Design review of an antibody Fv against NADPH:adrenodoxin oxidoreductase

The target was a Rhabditida sequence assigned by orthology as mitochondrial NADPH:adrenodoxin oxidoreductase, possibly a single domain.

Target: MFELNSERLSLYCNVCLGRDVTYDELCKDYDAVVLAYGARRQKRLQIPNIQSKNVFSGGDFVSWYNAVPNMKAPNLDSNRAVIIGVGNVALDCCRILLSANSDRIIKSDMPTDILEHLSKSRINHVTIIGRRGPL

Starting Fv, with each chain numbered sequentially: VH: QVKLVESGGGVVQPGRSLRLSCEASGFTFSDYFMHWVRQAPGKGLEWVAVISDLGDNTYYADSVKGRFTISRDNSKNTVFMQMDSLRAEDTAVYYCHRENDEDFGDGDYWGQGTLVTVSS VL: DIQMTQSPSTLSASVGDRVTITCRASQSIRNELAWYQQKAGKAPKLLIYKASTLQSGVPSRFSGSGSETDFTLTISSLQPDDVATYYCQQRYSNHDTFGQGTKVEIK

This is the structural model for those sequences.
Amino acid sequence: MFELNSERLSLYCNVCLGRDVTYDELCKDYDAVVLAYGARRQKRLQIPNIQSKNVFSGGDFVSWYNAVPNMKAPNLDSNRAVIIGVGNVALDCCRILLSANSDRIIKSDMPTDILEHLSKSRINHVTIIGRRGPL
Amino acid sequence: QVKLVESGGGVVQPGRSLRLSCEASGFTFSDYFMHWVRQAPGKGLEWVAVISDLGDNTYYADSVKGRFTISRDNSKNTVFMQMDSLRAEDTAVYYCHRENDEDFGDGDYWGQGTLVTVSS
Amino acid sequence: DIQMTQSPSTLSASVGDRVTITCRASQSIRNELAWYQQKAGKAPKLLIYKASTLQSGVPSRFSGSGSETDFTLTISSLQPDDVATYYCQQRYSNHDTFGQGTKVEIK
């Protein structure tokens, strides 16, 4: 269980990427962008799946910290992150990002290399936006 | 209890139109993509159309594109399919389908279907 | 469109037999494959999605495997309740193509 406070987390529901806010605006306004709408949803909603310096897939991030082979470590040298999506992947990403330097993660059974990378995270605020609320 | 109920099927001549409705209950309708899937008598399943949760994205099978229009009214928990220029090969049971969300791991639900028969 | 070809079209087996149904896609669909069961006069029921993930409430005798173009649905020990037609569906493109179906019967 992670302890979170509102100064580090903002949630905006009923925000549609492409109508209420653009992908470019999010890339400009946030240091890191996590795409967590789901691959199937993102394809059908025509949301870009572009890997770049400050943009990464939420599914890839989850796979990476679960030690799935051949996954690249994300760039966590950023202050403010936005997560696009509110499903299980989005919430898992949010939990890990907000607790990356916590005693609970440090004492977890994660591999040492993953823990070292998380310990270097500079992320101090996460915004979650999505078309609906979490389940 | 998730429930999907189709209506609007019937017997029509080629070239005519029908409008199908599917009323949904037991879940937050505006959170889900909705599909139409059809099955001609004695034949297999054919995906027909999908509409996004807010109705802003739609996709159609090539066999119906330009003739069928999927739409939804989230205030009435209803998905529609307007079927124009009907052909004999459109004869089928039409199912309303709420596909499982692979990211949430939730349920997959179908209505009982409504029969559309197109014959001269 | 991505074509999905199932084999066999009809399969007869005894209760307790291991049953295998195959599905081939005309191009790679990665793991975006679902399996449905349809009993006579009923709507289809989802068994498996993402090639190998068992839907909640589906008996563990059902399993799925494969990736890219070649996929398999296995019933480890056929039961009378498993008499049905089985369909694969690709979920990779925006057009969710079904296979033509495999009818499973008890001898």

All structures and binding effects were predicted from modelled interfaces, and none was measured.

The first variant changed heavy tyrosine 59 to arginine and heavy phenylalanine 104 to glutamine, neither with known contacts because the starting Fv could not be placed reliably. The model suggested lower affinity than before. The variant's placement was also uncertain, leaving the decline unexplained.

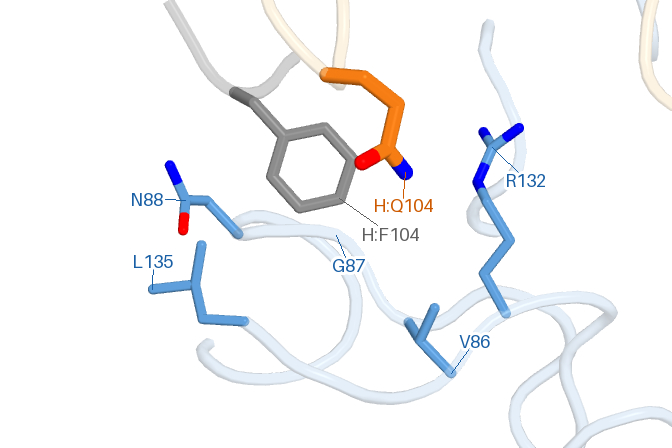
Heavy phenylalanine 104 to glutamine near target Val86, Arg132 and Leu135, with the old side chain gray, the new one orange and target residues blue. Dashes in these pictures mark polar contacts in a single prediction; the text counts only contacts that most of the models share.

Heavy phenylalanine 33 to asparagine was paired with heavy phenylalanine 104 to serine, again without known contacts. Relative to the parent sequence, the predicted interaction was weaker. No dependable binding mode emerged to show why.

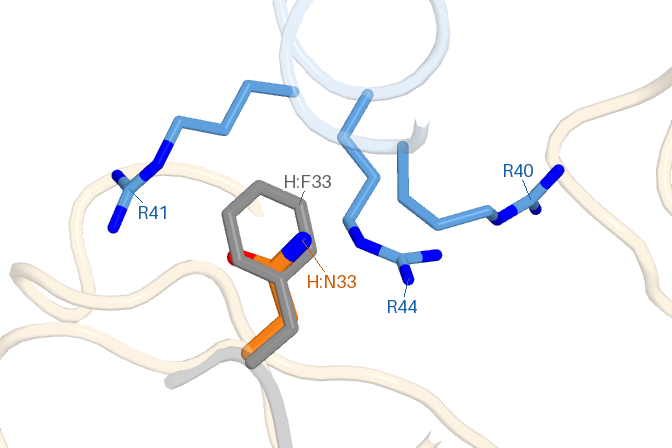
Heavy phenylalanine 33 to asparagine near target Arg40, Arg41 and Arg44, with the old binder laid onto the new pose.

Next came heavy aspartate 103 to glutamate, in the still unplaced CDR-H3. Predicted affinity improved, and this became the parent sequence. The Fv now docked with confidence: Glu103 lay against target Tyr37 and Gly87, hydrogen-bonded to the Val86 and Gly87 backbone, and formed a salt bridge with Arg131. The extra methylene probably brought the carboxylate within reach of the loop's backbone amides.

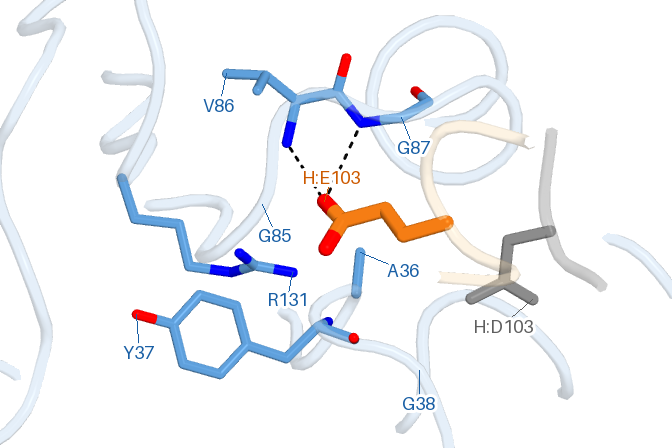
Heavy aspartate 103 to glutamate near target Tyr37, Val86, Gly87 and Arg131.

Heavy phenylalanine 33 to aspartate was combined with light arginine 91 to glycine. Phe33 had rested on target Arg41, Arg44 and Leu45, while Arg91 hydrogen-bonded through its backbone to target Arg40 but put like charges close together. The model suggested higher affinity, and both mutations were kept. Asp33 formed salt bridges with Arg41 and Arg44, and Gly91 only grazed Arg40. Heavy Glu99 gained a bridge to Arg44, though heavy Glu103 lost its bridge to Arg131. Added attraction and reduced repulsion were both plausible causes.

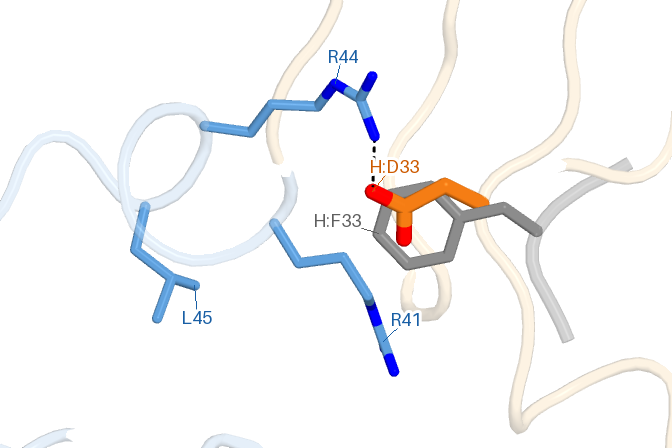
Heavy phenylalanine 33 to aspartate near target Arg41, Arg44 and Leu45.

Heavy tyrosine 32 to glycine and heavy aspartate 33 to leucine replaced a hydrogen-bond partner of target Arg132 and the acid bridging Arg41 and Arg44. The predicted interaction was weaker than the parent's. Gly32 scarcely reached Arg41, and Leu33 merely leaned on Arg44. Either lost polar interaction could have been responsible.

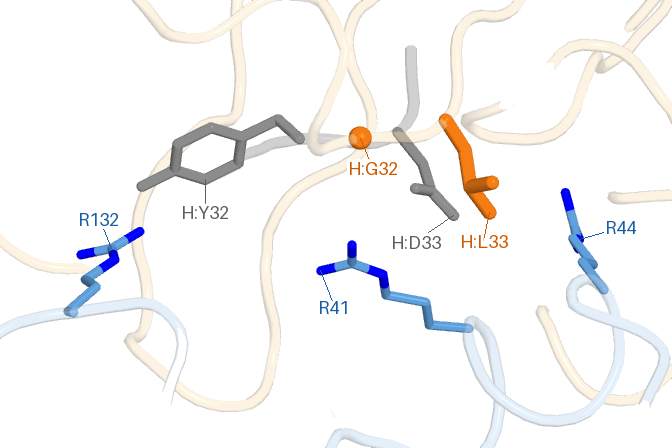
Heavy tyrosine 32 to glycine and aspartate 33 to leucine near target Arg41, Arg44 and Arg132.

Another variant joined heavy phenylalanine 104 to serine with light arginine 30 to glycine. Phe104 had packed against target Val86 and Arg132, and Arg30 had paired with target Asp60. Predicted affinity declined sharply. Ser104 just brushed Arg132, Gly30 made no lasting contact, and heavy Glu103 lost its backbone partners. The ring may have braced CDR-H3, but the lost Asp60 bridge could also have mattered.

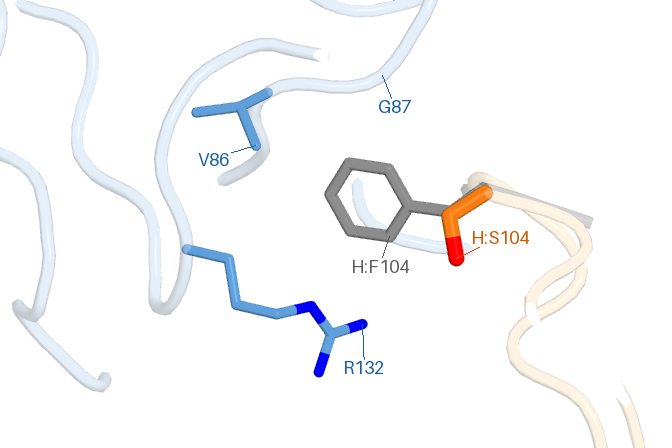
Heavy phenylalanine 104 to serine near target Val86, Gly87 and Arg132.

Heavy aspartate 33 to asparagine and heavy glutamate 103 to aspartate altered the contacts with target Arg41 and Arg44 and with the Val86–Gly87 backbone. The model suggested far lower affinity. The Fv no longer docked reliably, perhaps because one anchor lost its charge while the other lost reach.

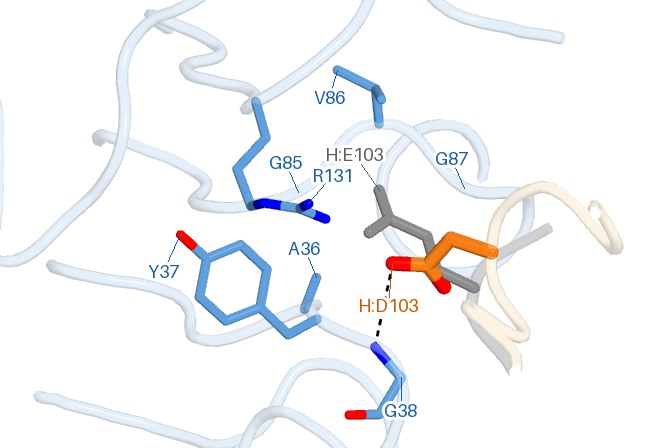
Heavy glutamate 103 to aspartate near target Tyr37, Val86 and Gly87.

Heavy aspartate 33 to tyrosine, made alone, replaced the same partner of target Arg41 and Arg44. The predicted interaction was much weaker. Tyr33 packed against both arginines and hydrogen-bonded to the Arg41 backbone, while heavy Val50 and Leu54 lost packing contacts. A neutral ring apparently could not substitute for the charge.

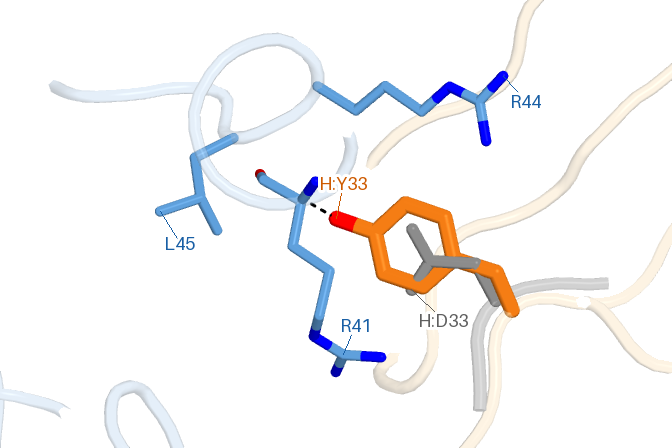
Heavy aspartate 33 to tyrosine near target Arg41, Arg44 and Leu45.

Heavy tyrosine 59 to alanine accompanied light aspartate 96 to tryptophan. Tyr59 had lain on target Arg44, hydrogen-bonding to its backbone and to Gln46, and Asp96 had bridged target Arg40 and Arg44. Predicted affinity declined. Ala59 made no persistent contact, and Trp96 hardly met either arginine. Heavy Glu102 and light Glu32 took up Arg40 as heavy Glu99 released it, seemingly without making up the loss.

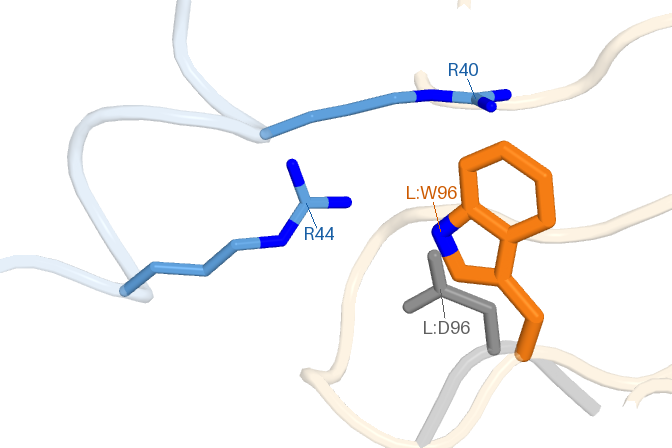
Light aspartate 96 to tryptophan near target Arg40 and Arg44.

Heavy glutamate 103 to aspartate was then tested alone, at the contact with target Tyr37, Val86 and Gly87. The model suggested lower affinity. Asp103 still touched Gly87 but made neither backbone hydrogen bond, consistent with a need for length. The milder decline implied that Asn33 had added to the earlier double mutation's cost.

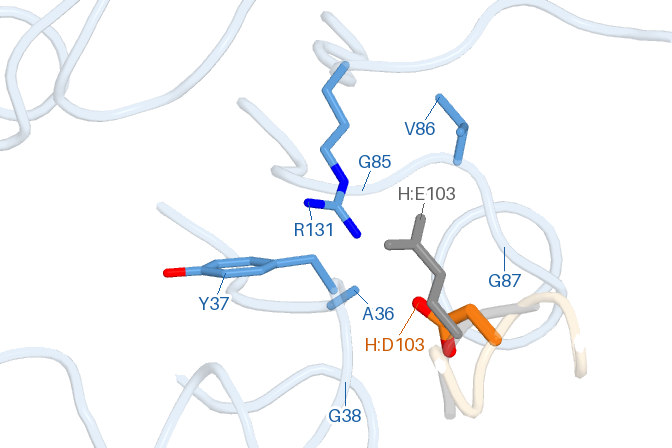
Heavy glutamate 103 to aspartate, made alone, near target Tyr37, Val86 and Gly87.

Heavy glutamate 103 to lysine, at that same contact, was paired with light glycine 91 to tyrosine, where the glycine had skimmed target Arg40. The predicted interaction was much weaker, with no reliable placement. Lysine cannot accept hydrogen bonds from backbone amides, and tyrosine may have crowded Arg40, but the effects could not be separated.

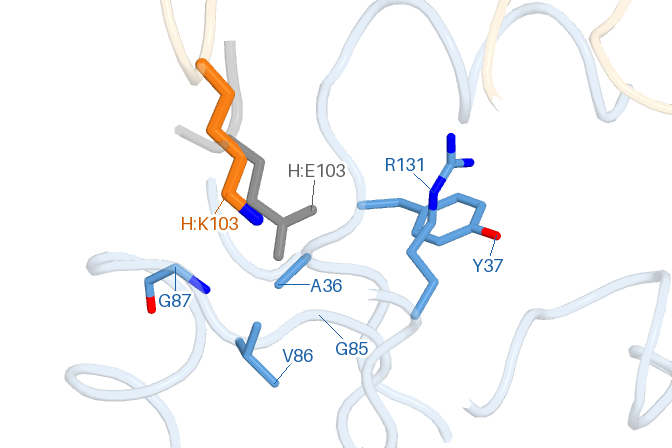
Heavy glutamate 103 to lysine near target Tyr37, Val86, Gly87 and Arg131.

Heavy leucine 54 to valine shortened a CDR-H2 side chain resting on target Gly18 and Arg19. Predicted affinity held roughly steady, and the parent sequence was retained. Val54 touched both residues, so a smaller hydrophobic group appeared sufficient.

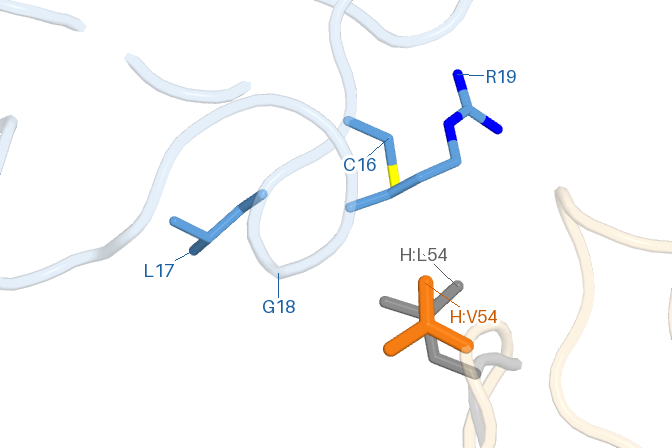
Heavy leucine 54 to valine near target Gly18 and Arg19.

Light asparagine 94 to glutamine lengthened a CDR-L3 residue in marginal contact with target Lys43 and Arg44. The model suggested higher affinity, and the mutation joined the parent sequence. Gln94 hydrogen-bonded to the Lys43 backbone, which the shorter amide had probably been unable to reach.

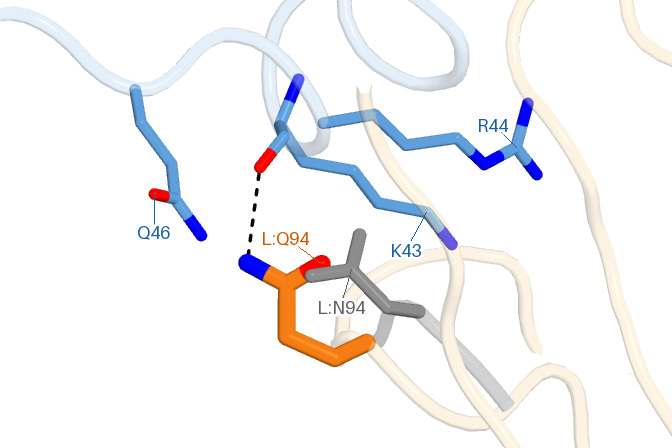
Light asparagine 94 to glutamine near target Lys43, Arg44 and Gln46.

Light tyrosine 92 to aspartate came with light serine 93 to threonine. Tyr92 had grazed target Lys43, and the Ser93 backbone had hydrogen-bonded to it. The predicted interaction was weaker. Both contacts persisted, with no salt bridge from Asp92, while the bridge to target Arg40 passed from heavy Glu99 to Glu102. These shifts did not clearly explain the decline.

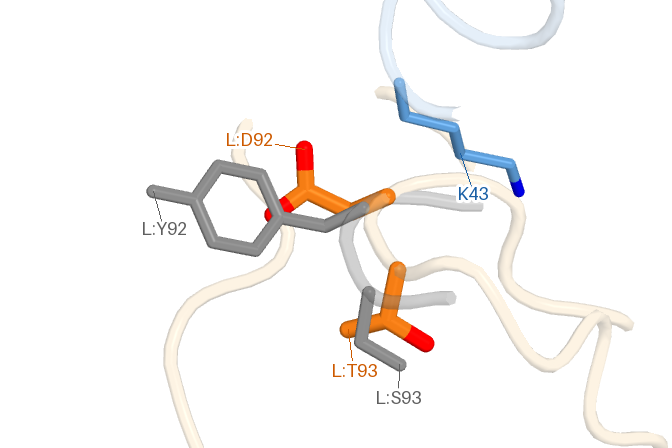
Light tyrosine 92 to aspartate and serine 93 to threonine near target Lys43.

Heavy glutamate 99 to lysine reversed a charge that had paired with target Arg40 and Arg44. Predicted affinity declined steeply. The Fv could not be placed with confidence, probably because repulsion had replaced two salt bridges.

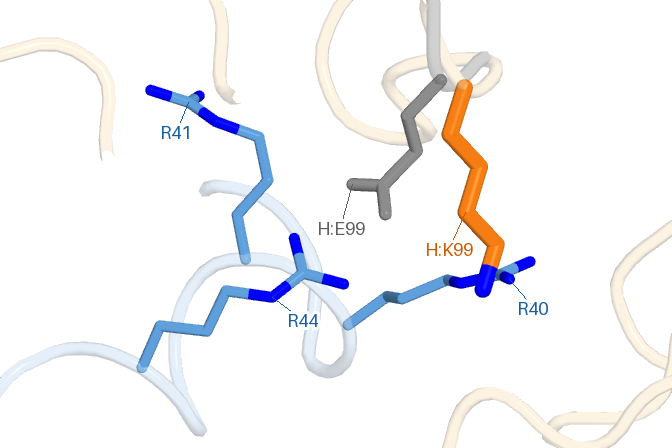
Heavy glutamate 99 to lysine near target Arg40, Arg41 and Arg44, with the variant laid onto the earlier pose.

Heavy aspartate 33 to tryptophan replaced an acid that, in this parent, packed and paired with target Arg44. The model suggested far lower affinity and gave no trustworthy pose. As with tyrosine, lost charge and added bulk were the likely causes.

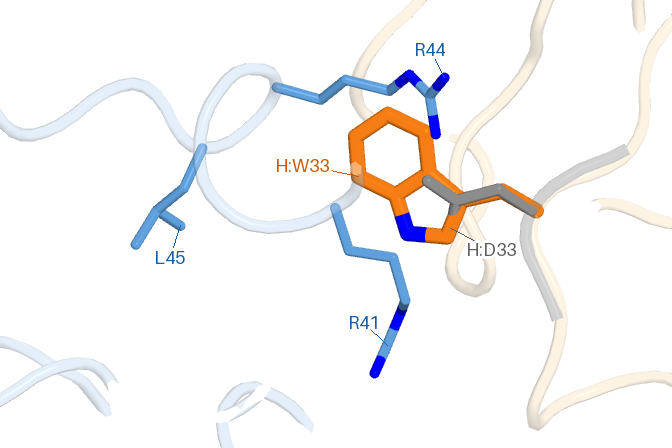
Heavy aspartate 33 to tryptophan near target Arg41, Arg44 and Leu45, with the variant laid onto the earlier pose.

Heavy leucine 54 to glycine removed a side chain lying against target Gly18. The predicted interaction was weaker than the parent's. Gly54 held no stable contact, suggesting that the position needed some nonpolar bulk, which valine had still supplied.

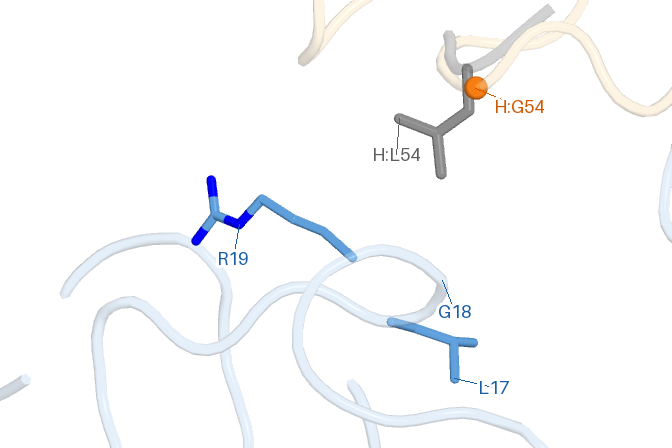
Heavy leucine 54 to glycine near target Leu17, Gly18 and Arg19.

The best design carried heavy phenylalanine 33 to aspartate, heavy aspartate 103 to glutamate, light arginine 91 to glycine and light asparagine 94 to glutamine. It docked confidently and was predicted to bind far better than the starting Fv.

Final sequence: VH: QVKLVESGGGVVQPGRSLRLSCEASGFTFSDYDMHWVRQAPGKGLEWVAVISDLGDNTYYADSVKGRFTISRDNSKNTVFMQMDSLRAEDTAVYYCHRENDEEFGDGDYWGQGTLVTVSS VL: DIQMTQSPSTLSASVGDRVTITCRASQSIRNELAWYQQKAGKAPKLLIYKASTLQSGVPSRFSGSGSETDFTLTISSLQPDDVATYYCQQGYSQHDTFGQGTKVEIK

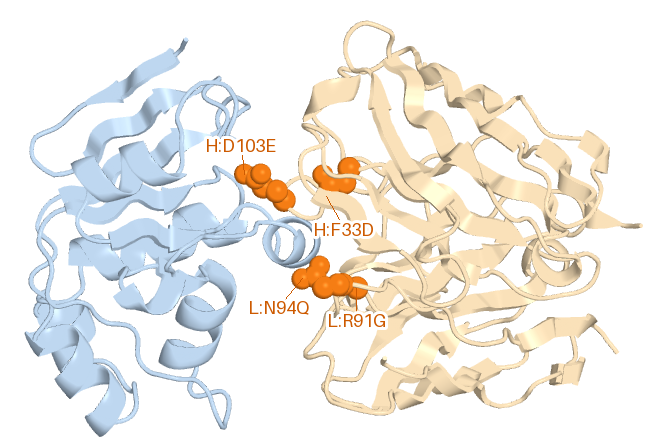
The final complex, with the target pale blue, the binder pale orange and side chains that differ from the start as orange spheres.

Overall, the predictions favored an acidic binder surface facing the target's basic residues. Heavy Asp33, heavy Glu99 and light Asp96 converged on target Arg44, and the latter two also held Arg40. Heavy Asp31, Asp53, Asp101 and Asp106 paired with Arg131 or Arg132 in the final model but were never varied.

The predictions also favored side chains long enough to reach the target backbone, namely glutamate at heavy 103 for Val86 and Gly87 and glutamine at light 94 for Lys43, along with leucine or valine at heavy 54. Support for heavy Tyr32, Tyr59 and Phe104 and for light Arg30, Gly91 and Asp96 came only from paired mutations. The changes to avoid were neutral or bulky residues at heavy 33, a positive charge at heavy 99, a shorter acid at heavy 103 and glycine at heavy 54.